Side-chain swaps in a minibinder against a Hyphomicrobiales copper(I)-binding protein

A methionine on an exposed strand is the most distinctive residue of this site, offering a binder both its backbone for hydrogen bonding and its flexible side chain for packing. It belongs to a methionine-rich face of the target, a copper(I)-binding protein from Hyphomicrobiales. All structures and effects on binding described here come from computation, not experiment.

Target sequence: MTKSILAAIAISLSVGGAAFAHDYKAGTLRIDHPWTRATPGGAKVGGGYLAIENAGPVADRLVSVSAPSIAGRSEIHEMATTNGVMTMRPLDGGVAIPPGDKIEFKPGGYHIMFMELKQALKQDERIKGTLTFEKAGTVEVEFKVEAVGARGSTDQGAHKGH

Starting 85-residue minibinder: QSIEVKMENPEAFSSSIQIDNIIGAPNLSDEQKLEVAKKFMDQAKPSKEVLEGVLEFLEILKKVDKSKELIQKVIDKVKELIKQQ

Predicted structure:
Amino acid sequence: MTKSILAAIAISLSVGGAAFAHDYKAGTLRIDHPWTRATPGGAKVGGGYLAIENAGPVADRLVSVSAPSIAGRSEIHEMATTNGVMTMRPLDGGVAIPPGDKIEFKPGGYHIMFMELKQALKQDERIKGTLTFEKAGTVEVEFKVEAVGARGSTDQGAHKGH
Amino acid sequence: QSIEVKMENPEAFSSSIQIDNIIGAPNLSDEQKLEVAKKFMDQAKPSKEVLEGVLEFLEILKKVDKSKELIQKVIDKVKELIKQQ
Repeated sequence: MTKSILAAIAISLSVGGAAFAHDYKAGTLRIDHPWTRATPGGAKVGGGYLAIENAGPVADRLVSVSAPSIAGRSEIHEMATTNGVMTMRPLDGGVAIPPGDKIEFKPGGYHIMFMELKQALKQDERIKGTLTFEKAGTVEVEFKVEAVGARGSTDQGAHKGH
Repeated sequence: QSIEVKMENPEAFSSSIQIDNIIGAPNLSDEQKLEVAKKFMDQAKPSKEVLEGVLEFLEILKKVDKSKELIQKVIDKVKELIKQQ
């Protein structure tokens, strides 16, 4: 059981104790590197990105995201290409996270849309957000605001090497 | 090969985020990204205000992104659409 790893880790320790690969945990879910891009002044929508790994045997679902300090509402969206057709669509039912799977939110794929922005998002800020999972419940996270051209997070603090 | 484009919610093309996601799309060539960007903008018919916001974003992105030629071509299309308003 993943939650018992602490006792085993104190003994074995090829992983070096608290050198964690993930930023946040919710039950068997691991959430990596929530980030967003800085926005020009006057922007009304921002993007949000992260990765979610389900290390457990039971499927879960990311149902919603919120960041009320910076956005009036938030939505989960998908850009996908299938059989030569690219679609853009909201995912009102959220995103399934099957057992043993890792779901990445990234430009050109799954993404969060922070809508009705209350302010410009400035590089190096951290934005409080809440992820709501169908089974794991709520997790409070911080989205790091990256540069306009970023394609990933620079927040390396809890990572086991890249 | 040509990529078909479908928007399930046309009002969702309301900001630079849609263009940002097209530029960042995996598994597409720059030619396909340009084709998709043009098709989405032609289908959505964004307002002049939206297009001006997209242009502002693209001018900033061009300064920092490695895909400068692609971004310039998208800029040129946005400017064309603004002039047609």

That methionine is target Met88. Binder Glu4, Lys6 and Glu8 pair through their backbones with target Gly84, Met86 and Met88. The binder's first helix lies across target Met79, His111 and Met113, its second meets target Met86 and Met88, and its third reaches target Pro40 and Val148. Each trial makes one swap in the parent, meaning the best binder so far.

1. The swap p.Phe40Leu alters a second-helix residue whose ring rests against target Met86 and Met88. The predicted affinity, set against the parent, comes out about even, and the parent stands. Leucine keeps the contact with target Met88 but loses Met86, which suggests that an aromatic ring is dispensable here.

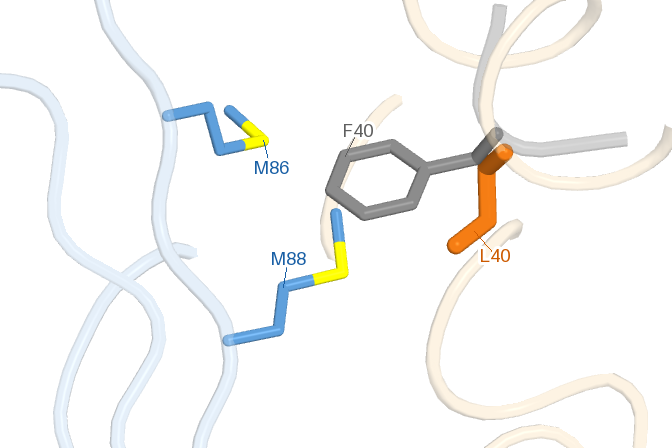
The swap p.Phe40Leu beside target Met86 and Met88, with the old side chain gray, the new one orange and target residues blue. Throughout, dashed lines are the polar contacts of just the one model drawn; the description keeps to bonds found in a majority of the models.

2. In the third helix, p.Glu49Asn replaces an acid that forms a salt bridge with target Lys44. The swap is predicted to leave the binder about equally potent and is not retained. Asparagine holds no lasting contact, while binder Val5 and Met7 now meet target Met88. The salt bridge may be worth little, as is common for exposed ion pairs, or the new packing may offset its loss.

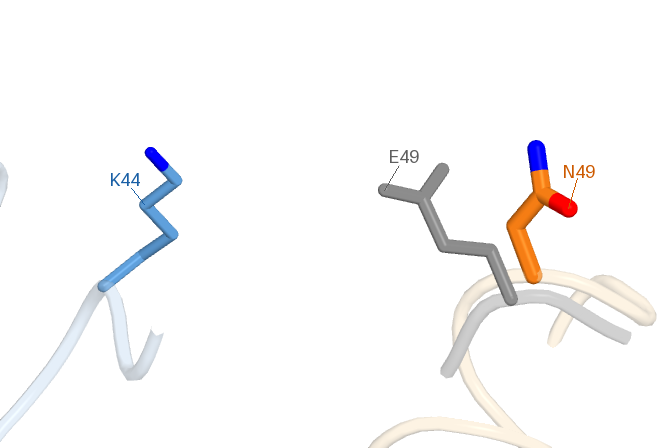
The swap p.Glu49Asn with target Lys44.

3. The swap p.Asn21Lys changes a first-helix residue that lies against target Met79, Gly108 and His111 and hydrogen-bonds to the Gly108 backbone. Introduced into the binder, it compromises the computed affinity and is dropped. Lysine still reaches target Met79 and hydrogen-bonds to His111, but loses Gly108. A short, neutral amide probably fits this spot better than a long cation.

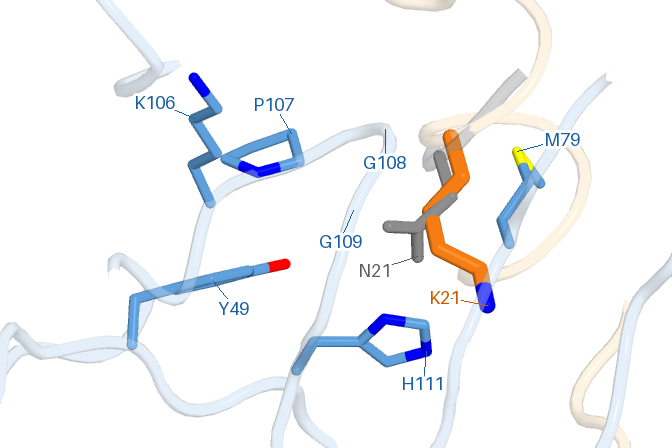
The swap p.Asn21Lys among target Tyr49, Met79, Gly108 and His111.

4. With p.Phe40Trp, a larger ring replaces the one touching target Met86 and Met88. The variant is expected to roughly equal the parent, which stays in place. Tryptophan makes no persistent target contact, although binder Phe13 gains one with target His77. Direct packing from binder position 40 therefore seems to contribute only modestly.

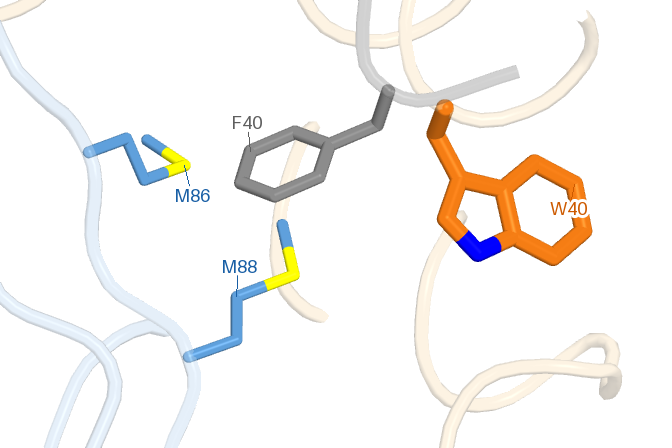
The swap p.Phe40Trp with target Met86 and Met88.

5. The swap p.Ala25Met lengthens a residue in the loop after the first helix, where alanine only grazes target Met86 and Gly108. The prediction reads as a probable gain in affinity, and the variant becomes the parent. Methionine settles against target Met79, Met86 and Gly108. Binder Met7 also meets target Met88, and binder Asn21 trades its hydrogen bond to target Gly108 for one to target Tyr49. The flexible, nonpolar chain likely fills space between the target's methionines that alanine leaves empty.

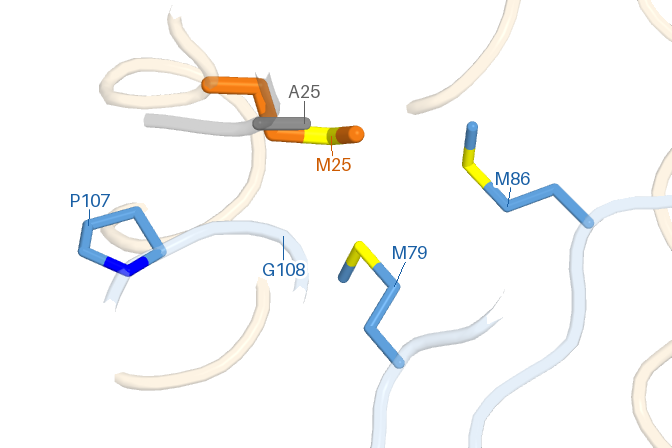
The swap p.Ala25Met among target Met79, Met86, Pro107 and Gly108.

6. In the third helix, p.Leu61Phe enlarges a residue in marginal contact with target Val148 and Gly149. It makes modelled binding weaker than that of the new parent and is set aside. The ring lies against target Gly149, while the hydrogen bond from binder Asn21 reverts from target Tyr49 to Gly108. The added bulk may shift the binder's seating, so an extra contact need not be an advantage.

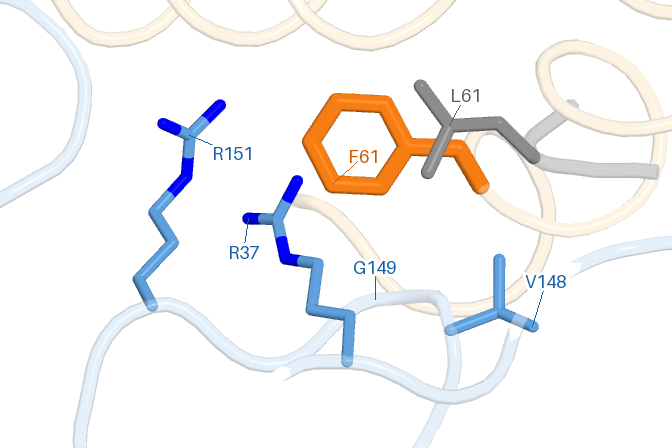
The swap p.Leu61Phe near target Arg37, Val148, Gly149 and Arg151.

7. The swap p.Leu61Lys places a charge at the same position, on the fringe of target Val148 and Gly149. Its predicted affinity comes out behind the parent's, so leucine stays. Lysine sits close to target Arg37, and repulsion between the two positive groups is a plausible cause, perhaps along with lost hydrophobic packing within the binder.

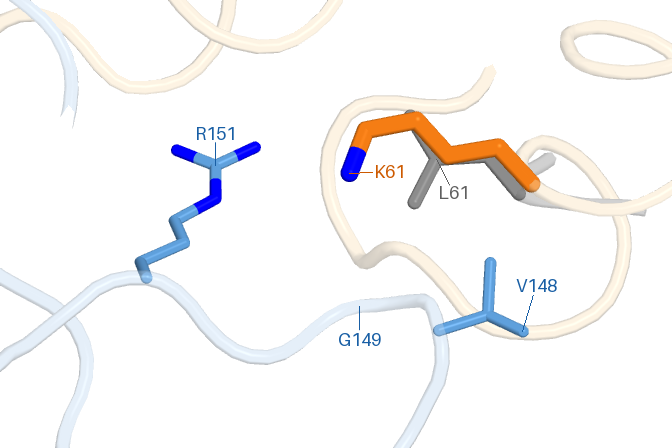
The swap p.Leu61Lys near target Val148, Gly149 and Arg151.

8. In the first helix, p.Asp20His replaces an acid that forms salt bridges with target Arg37 and Arg151. The swap is predicted to render the binder less potent and is discarded. Histidine touches and hydrogen-bonds to target Arg37, but both salt bridges disappear, and binder Lys33 now lies near the similarly charged target Arg151. A largely neutral ring apparently cannot stand in for a carboxylate beside these arginines.

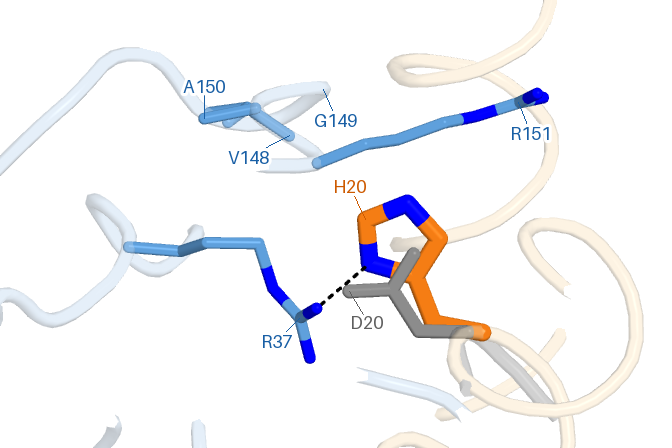
The swap p.Asp20His with target Arg37 and the stretch from Val148 to Arg151.

9. The swap p.Phe40Ser puts a small polar residue in place of the ring, which in this parent contacts target Met86, Thr87 and Met88. The computed affinity is severely compromised, and the parent is kept. The variant cannot be placed reliably on the target, so no contacts explain the result. Because leucine and tryptophan are tolerated, the latter without steady target contact, a large hydrophobic residue may be needed mainly to support the binder's own fold.

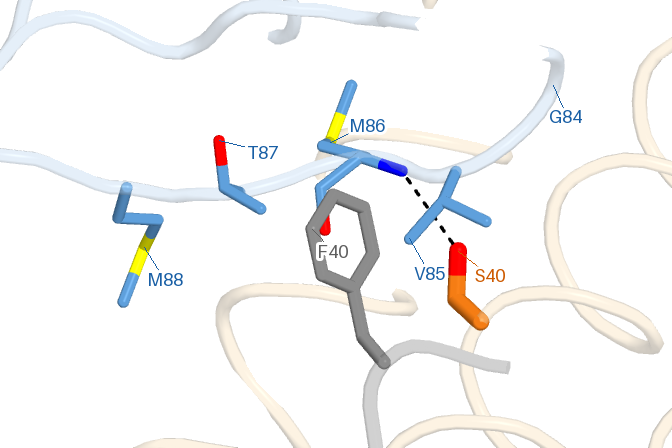
The swap p.Phe40Ser beside target Gly84 through Met88.

10. On the binder's strand, p.Glu4Lys reverses the charge of a residue that leans on target Val85 and pairs with the backbone of target Met86. The variant is expected to fall far short of the parent and is rejected. No dependable bound arrangement emerges. Lysine could form the same backbone bonds, so an electrostatic cause is plausible, though no contact identifies it.

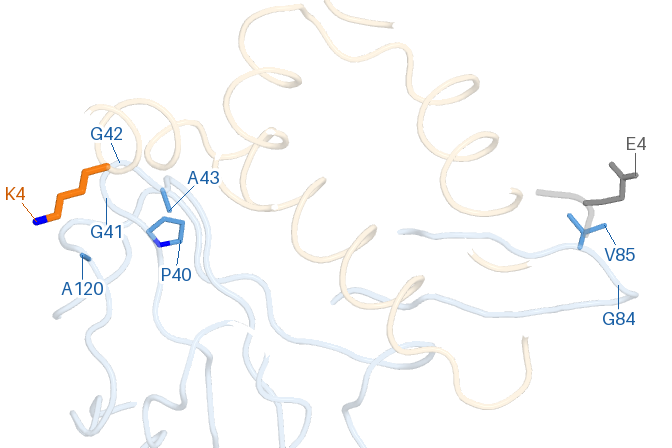
The p.Glu4Lys variant laid onto the parent's pose, with target residues including Pro40, Gly84 and Val85.

11. The swap p.Ser14Gly removes a side chain that just brushes target Met113 from the loop before the first helix. The computed verdict is a probable gain in affinity, and this variant, which also carries p.Ala25Met, becomes the parent. Glycine only skims target Val45 and Met113, while binder Val5 gains contact with target Met88 and binder Ser15 loses target Val45. These contacts explain little; glycine's backbone freedom may let the loop settle more comfortably.

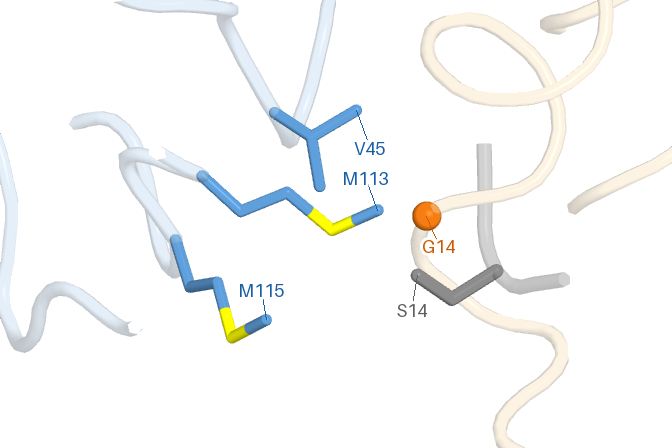
The swap p.Ser14Gly near target Val45, Met113 and Met115.

12. In the same loop, p.Glu11Tyr replaces an acid lying near another acid, target Glu75. The swap makes predicted binding little different and is not carried forward. Tyrosine lies against target His77, Met88 and Met113 and hydrogen-bonds to His77 and the backbones of Met88 and Arg89. However, binder Val5 loses target Met88, and binder Ile17 and Gln18 lose target Met113. The ring seems to take over surface that the binder already uses.

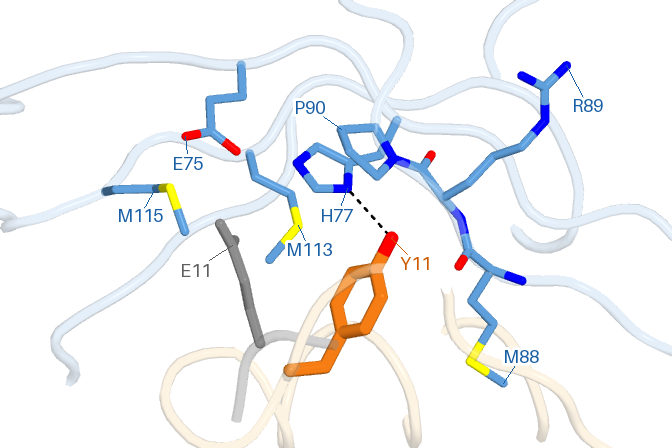
The swap p.Glu11Tyr among target Glu75, His77, Met88, Arg89 and Met113.

13. The swap p.Phe57Asp changes a third-helix residue that, in this parent, lightly touches target Pro40 and Val148. Set against the parent, its modelled affinity comes out behind, and phenylalanine stays. Aspartate contacts target Pro40 and binder Glu11 gains a salt bridge with target Arg73, but binder Ile17 loses target Val45 and Gly46. A carboxylate probably suits this nonpolar patch poorly and may disturb the packing of the helices.

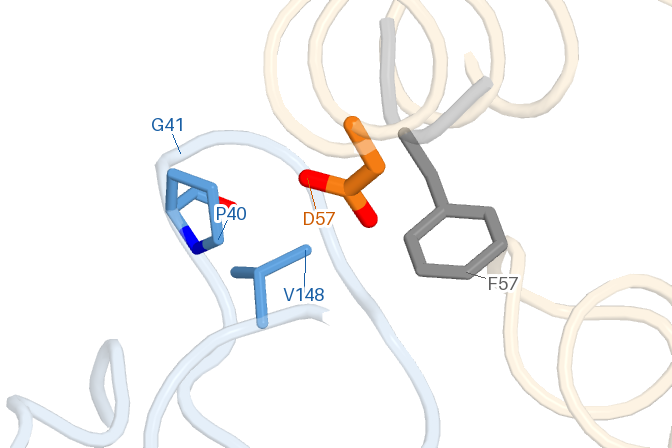
The swap p.Phe57Asp with target Pro40, Gly41 and Val148.

14. With p.Glu4Ala, a methyl side chain takes the place of the acid whose backbone now pairs with target Gly84 and Met86. The binder is predicted to be less potent, and the swap is not kept. The pairing survives, yet binder Val5, Ile17 and Met25 lose contact with target Met88, Met113 and Gly108, respectively. Glutamate may help position the binder through its charge, although the local contacts do not show how.

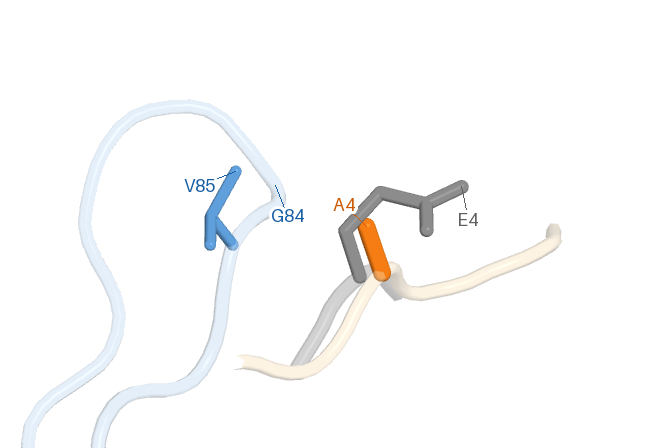
The swap p.Glu4Ala beside target Gly84 and Val85.

15. The swap p.Glu4Lys is now made in the parent carrying Gly14, where the glutamate's backbone bonds to target Gly84 and Met86. The predicted affinity is compromised, though less severely than in trial 10, and the parent stands. Lysine pairs with target Met86 but not Gly84, and binder Asn21 loses target Met79. Together with the alanine result, this suggests that the acidic side chain matters even where the visible bonds belong to the backbone.

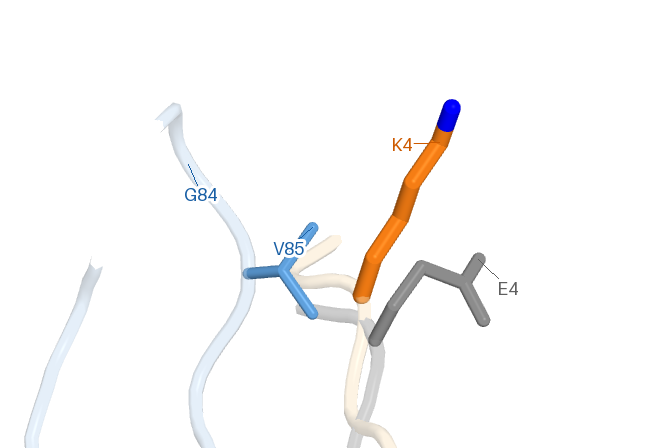
The swap p.Glu4Lys beside target Gly84 and Val85.

The best design overall carries p.Ala25Met and p.Ser14Gly. It is predicted to bind far better than the starting design, and its interface is modelled with confidence.

Final sequence: QSIEVKMENPEAFGSSIQIDNIIGMPNLSDEQKLEVAKKFMDQAKPSKEVLEGVLEFLEILKKVDKSKELIQKVIDKVKELIKQQ

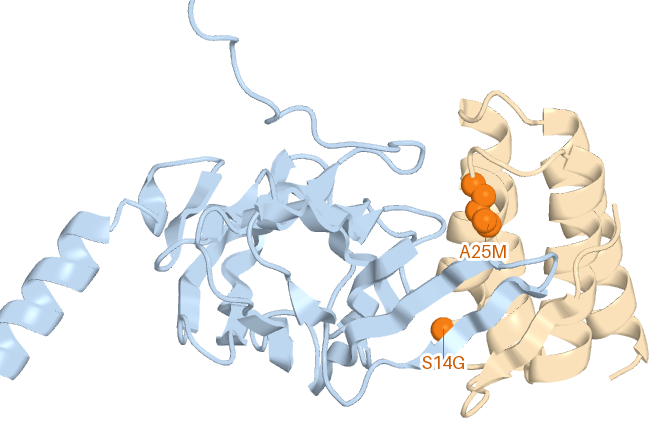
The final complex, with the target pale blue, the binder pale orange and the side chains that differ from the start as orange spheres.

The predictions favor a binder whose residues 4 to 8 pair with the target backbone from Gly84 to Met88, and whose nonpolar side chains cover the target's methionines. Binder Val5, Met7, Ile17, Ile22 and Val36 supply much of that cover, though none is tested by a swap, and a methionine at position 25 extends it. They also favor glutamate at binder position 4, glycine at 14, aspartate at 20 facing target Arg37 and Arg151, a compact amide at 21, and a large hydrophobic residue at 40, whether leucine, phenylalanine or tryptophan. Binder positions 11 and 49 tolerate the alternatives tried. The predictions disfavor losing the acid at 4 or 20, lysine at 21, serine at 40, aspartate at 57, and either an aromatic ring or a positive charge in place of binder Leu61.